Nanobody variants against a Bacteroidota lactoylglutathione lyase family enzyme

The target was a catechol 2,3-dioxygenase-like lactoylglutathione lyase family enzyme from Bacteroidota, possibly one domain of it: MKLNHINLPVTDVAASIIFFEQYFNFKCVEIKGDNLLAVLQGSDSFTLVLMANSFNRKGNSAYPDAFHIGFFVENRDKVMDMYNRLLAGGYAMEHPPGSLRGSYGFYFNAPGNLLTEITCHV

The starting nanobody, numbered sequentially like the target, was: QLQLVESGGGLVQAGGSMRLSCAASGSLDGTEVGWHRQAPGKQRELVAAISDVEIRYDDSVKGRFTISRDNTKNTVYLQMNSLKVEDTAVYYCARFVPRGSDLDEYWGQGTQVTVSS

All structures and binding outcomes here were predicted by computation, and none came from an assay.

The P98R/L103I variant was predicted to gain affinity over the starting design. In CDR3, Arg98 kept proline's contacts with target Met51 and Phe55 and added a hydrogen bond to the Phe55 backbone, though it lay near the like-charged target Arg57. Ile103 sat against target Lys32, Leu36, Leu37 and Phe55, as leucine had. The new bond may have helped, but neither swap was tested alone. This variant became the parent.

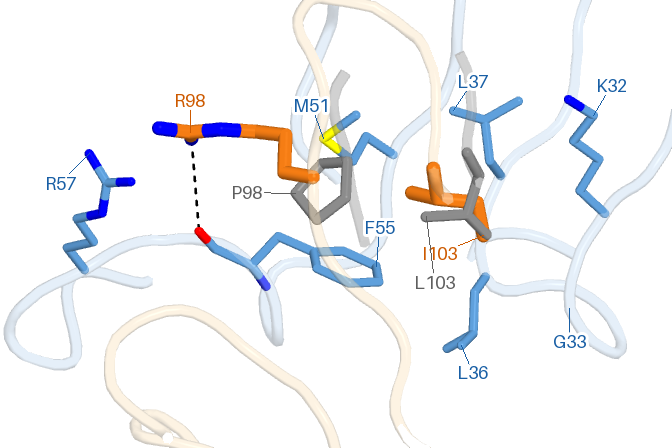
P98R/L103I, with old side chains gray, new ones orange and target residues blue, including Leu36, Met51, Phe55 and Arg57. These views use one predicted model apiece and draw its polar contacts as dashes; the discussion ignores those that don't recur across predictions.

Once S51L/R56K was introduced, the nanobody became a weaker binder in the prediction. In CDR2, Leu51 reached target Phe55 as well as Ser54, while Lys56, like arginine, only grazed target Leu36. Binder Glu32 lost its packing and hydrogen bond with target Ser54, suggesting that the bulkier leucine crowded a polar contact. The parent was kept.

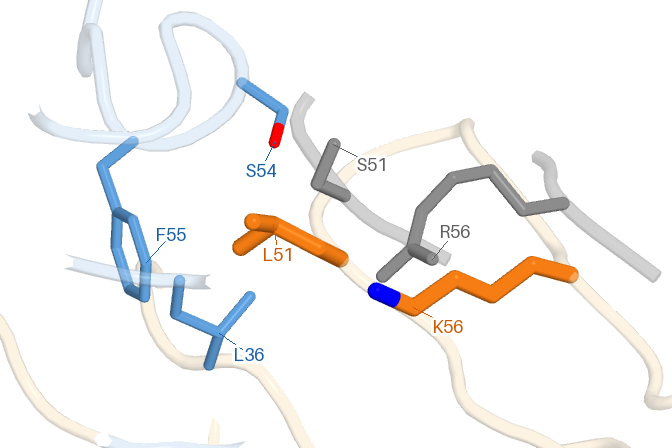
S51L/R56K beside target Leu36, Ser54 and Phe55.

Predicted binding after E32W/R98P was about the same. Trp32 in CDR1 preserved glutamate's contacts with target Leu36 and Ser54, including the hydrogen bond, and added Phe55. Binder Pro98 gave up the bond to the target backbone. The broader aromatic surface may have offset that loss, as may a new bond from binder His36 to target Asp34. Neither swap was retained.

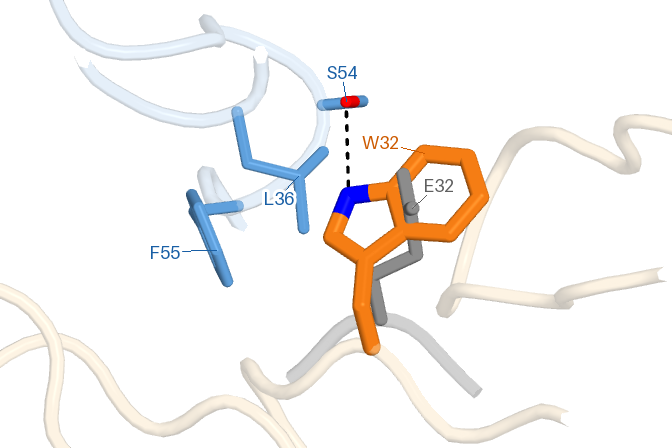
E32W beside target Leu36, Ser54 and Phe55.

R98P/S101D was computed to be probably looser than the parent. Binder Asp101 stayed against target Asn7 and Val49 and gained a hydrogen bond to His5. Binder Pro98, however, lost both target Met51 and the bond to the Phe55 backbone. The new polar contact apparently did not compensate, and the parent stood.

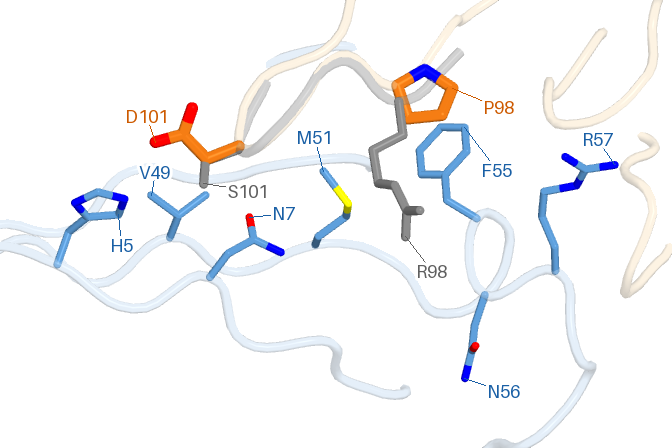
R98P/S101D with target His5, Asn7, Val49, Met51 and Phe55.

With R98A/I103L, the nanobody was expected to bind less tightly. Binder Leu103 touched the same target residues as isoleucine, and Ala98 still met target Met51 and Phe55. A methyl group cannot donate arginine's hydrogen bond, which offered a plausible reason for the decline, although the changed branching at 103 could also have mattered. Both swaps were dropped.

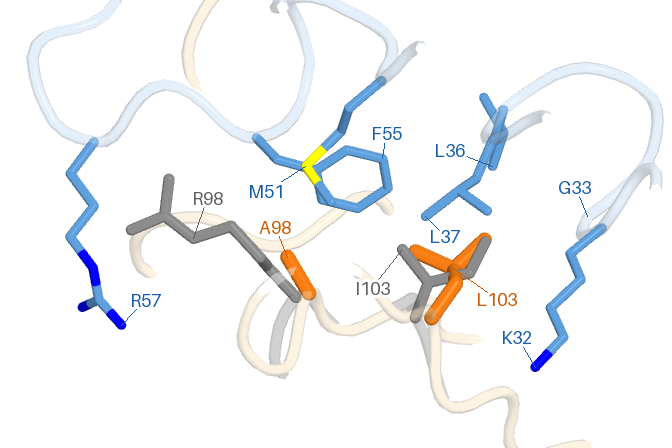
R98A/I103L with target Lys32, Leu36, Leu37, Met51 and Phe55.

D29S/V33T in CDR1 favored binding in the model. Binder Asp29 had brushed target Arg57 and Lys58, and serine brushed only Arg57. Neither valine nor threonine at binder position 33 held a steady contact. These local contacts did not explain the gain, which may have been indirect: binder Glu32 now met target Phe55, and binder Asp52 met target Arg57. This variant became the parent.

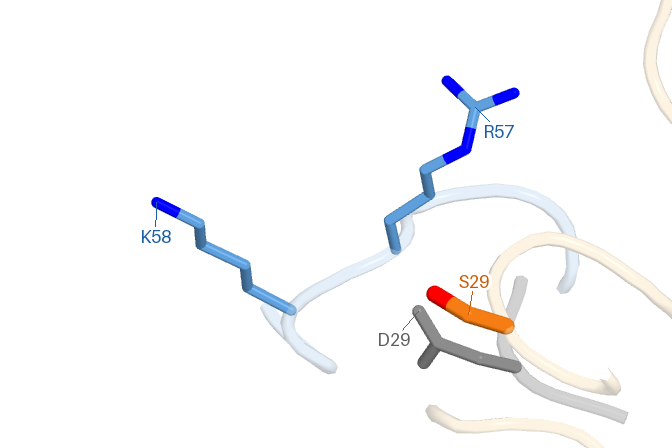
D29S near target Arg57 and Lys58.

The E32V/R98A variant was predicted to lose affinity. Both smaller side chains kept their predecessors' packing partners, but the hydrogen bonds from these positions to target Ser54 and the Phe55 backbone disappeared. Binder Glu54 picked up a bond to target Ser54, seemingly too little to replace them. The parent was unchanged.

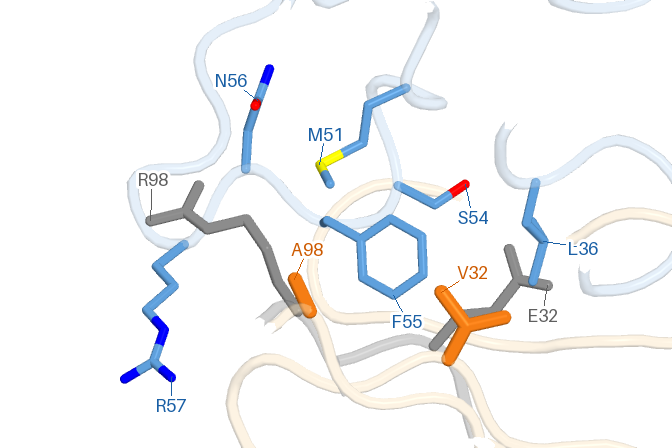
E32V/R98A with target Leu36, Met51, Ser54 and Phe55.

Once D52S/R98P was in place, the modelled nanobody became a weaker binder. Binder Asp52 had rested against target Arg57, whereas the shorter serine only skimmed that stretch of the target. Binder Pro98 again lacked the bond to the target Phe55 backbone. Either loss could have contributed, and neither swap went forward.

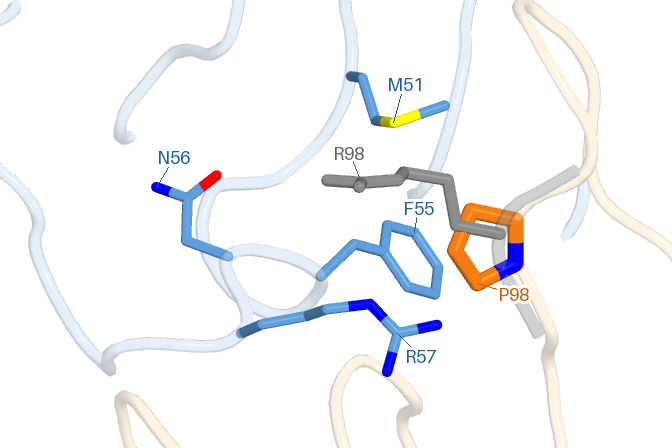
R98P with target Met51, Phe55, Asn56 and Arg57.

Computed binding after T31L/D102F was much weaker. Binder Asp102 had formed a salt bridge with target Lys32, which the uncharged phenylalanine traded for glancing contacts with target Leu37 and Met51. Binder Leu31 lost threonine's faint touch on target Ser54 and Phe55. The broken charge pair seemed the likelier cause, and the parent was kept.

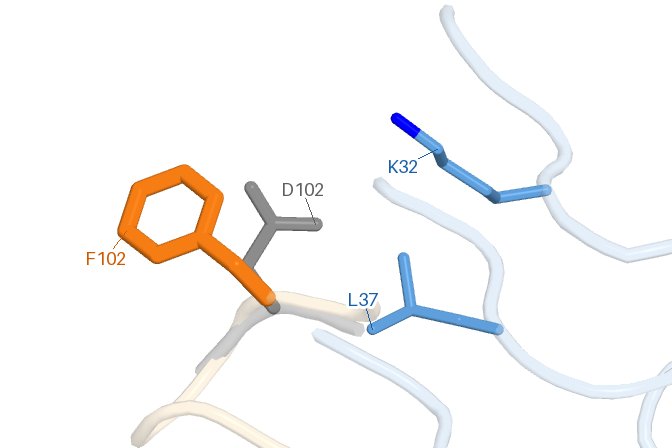
D102F near target Lys32 and Leu37.

D52I/R56K came out as probably tighter than the parent in the prediction. Binder Ile52 lay against target Gly59 instead of Arg57, and binder Lys56 exchanged arginine's marginal contact with target Leu36 for a hydrogen bond to Ser54. Target Arg57 also gained backbone-mediated hydrogen bonds with binder Ser29 and Arg98. Since R56K had fared worse alongside S51L, any benefit from lysine appeared to depend on its neighbours. This variant became the parent.

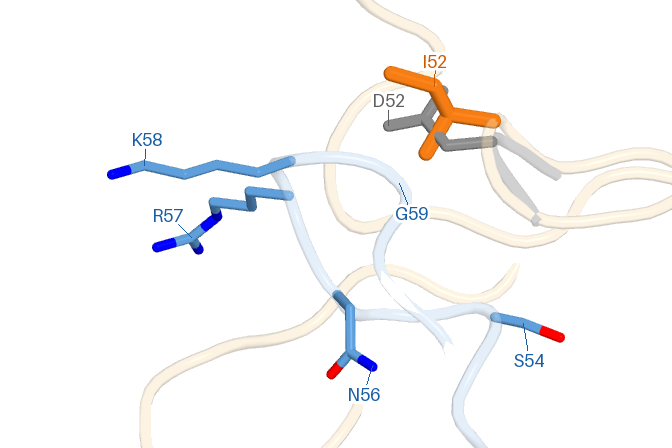
D52I beside target Ser54, Arg57 and Gly59.

With S51H/F96M, the nanobody was expected to bind far less tightly. Binder His51 touched target Ser54 as serine had, while binder Met96 kept target Leu36 and Phe55 but lost Gly33. Binder Glu32 also let go of target Ser54 and Phe55. As with S51L, extra bulk at 51 may have displaced it, and losing the flat ring at 96 may have compounded the damage. The variant was discarded.

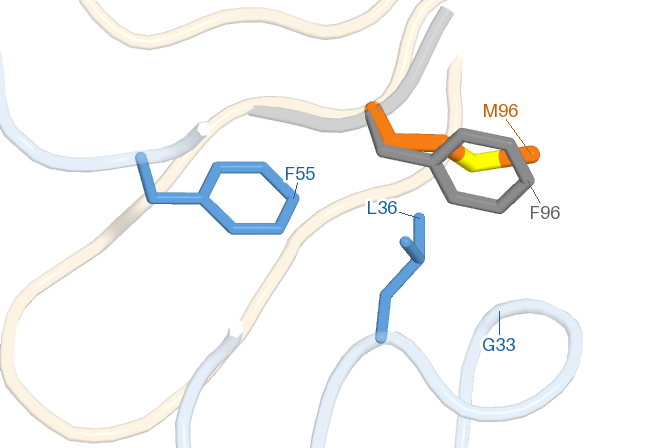
F96M with target Gly33, Leu36 and Phe55.

K56V/F96H disfavored binding in the model. Binder Val56, short and nonpolar, lost lysine's hydrogen bond to target Ser54, and binder Glu32 lost its own as well. The smaller, more polar His96 stayed on target Leu36 and Phe55 but no longer reached Gly33. Both polar contacts and packing seemed to suffer, and the parent stood.

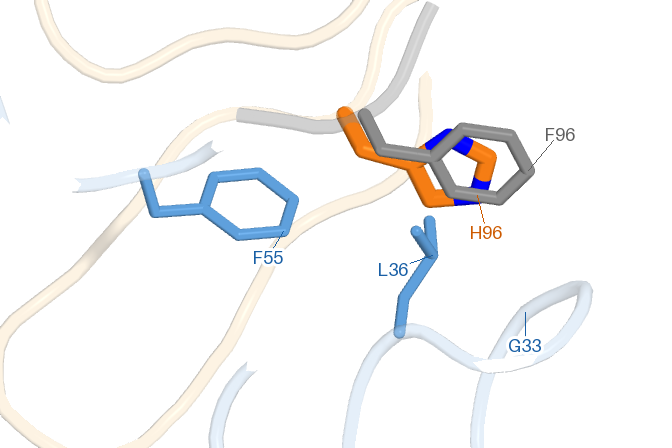
F96H with target Gly33, Leu36 and Phe55.

The R98I/I103Y variant was predicted to lose a great deal of affinity. Binder Ile98 retained target Met51 and Phe55 but shed arginine's hydrogen bonds and its contact with target Arg57. Binder Tyr103 kept isoleucine's partners and added bonds to target Lys32 and Gly33, yet binder Ser29 and Glu32 both lost contacts. The additions apparently could not repay a looser hold on target residues 54 to 57. Neither swap was kept.

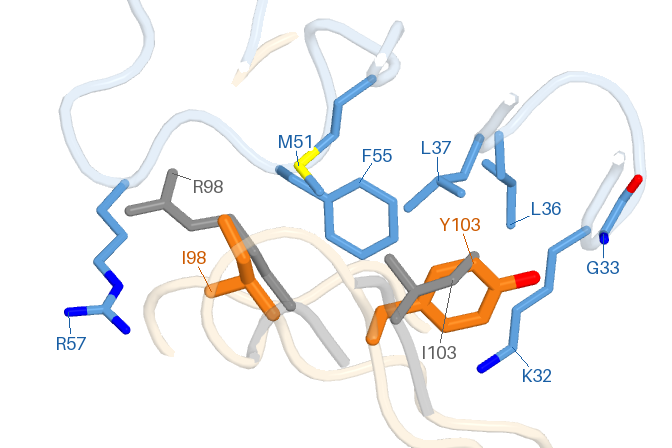
R98I/I103Y with target Lys32, Gly33, Met51, Phe55 and Arg57.

Once V97I/D102R was introduced, the nanobody was predicted to be a far weaker binder. It could not be placed reliably on the target, so its new contacts were unknown. Binder Val97 had only grazed target Phe55, whereas D102R replaced the acidic partner of target Lys32 with a positive charge, making repulsion a reasonable guess. The parent remained.

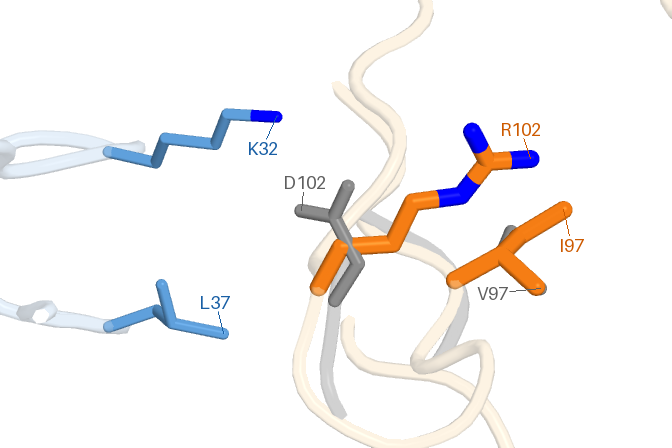
V97I/D102R laid onto the parent's pose, near target Lys32 and Leu37.

E32F/F96Y was modelled as probably looser than the parent. Binder Tyr96 preserved the ring's contacts with target Gly33, Leu36 and Phe55. Binder Phe32 kept target Leu36 and Phe55 but, unlike glutamate or tryptophan, had no side-chain group to bond with Ser54. Binder Lys56 lost its bond to that serine too, although binder Ser51 gained one. Poorer hydrogen bonding was a plausible cause, and both swaps were dropped.

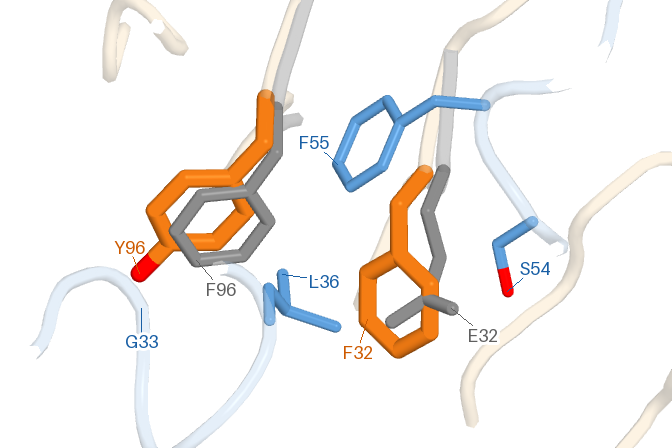
E32F/F96Y with target Gly33, Leu36, Ser54 and Phe55.

With G30L/D102V, the nanobody was expected to bind much less tightly, and no dependable binding geometry emerged. Valine could not reproduce binder Asp102's salt bridge to target Lys32. Binder Gly30 had lain at the edge of target Phe55 and Arg57, where leucine might have crowded the interface or strained CDR1. The parent was retained.

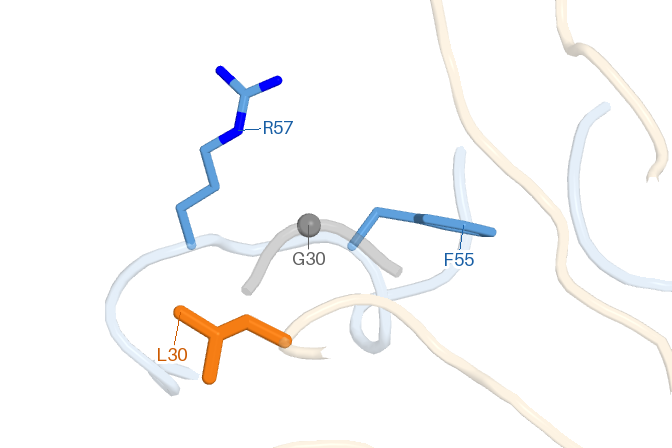
G30L laid onto the parent's pose, near target Phe55 and Arg57.

The best design overall carried D29S/V33T/D52I/R56K/P98R/L103I and was predicted to bind far better than the start, with a confidently modelled interface: QLQLVESGGGLVQAGGSMRLSCAASGSLSGTETGWHRQAPGKQRELVAAISIVEIKYDDSVKGRFTISRDNTKNTVYLQMNSLKVEDTAVYYCARFVRRGSDIDEYWGQGTQVTVSS

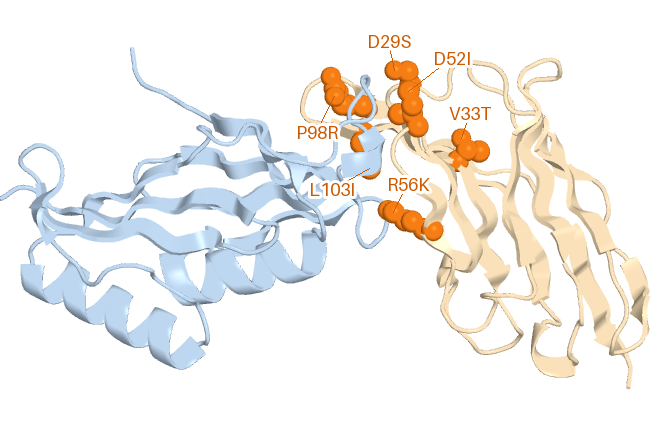
The final complex, with the target pale blue, the binder pale orange and side chains that differ from the start as orange spheres.

The predictions favored a binder that covered target Leu36, Leu37 and Phe55 with hydrophobic side chains, here Phe96 and Ile103, and surrounded that patch with polar contacts. In CDR3, they favored aspartate at 102 to pair with target Lys32, and arginine at 98 to lie along target Met51 and bond to the Phe55 backbone. Target Ser54 was best served by hydrogen-bonding partners at binder positions 32 and 56, with a small serine at 51. Binder Ser29 and Ile52 completed the hold on the target loop at Arg57 and Gly59.

Because swaps came in pairs, these preferences remained inferences. The clearest thing to avoid was removing the acid at binder position 102, which always accompanied a large predicted loss. The predictions also disfavored variants with bulk at 51, purely nonpolar side chains at 32 or replacements for Phe96, and tolerated the loss of Arg98 only alongside E32W.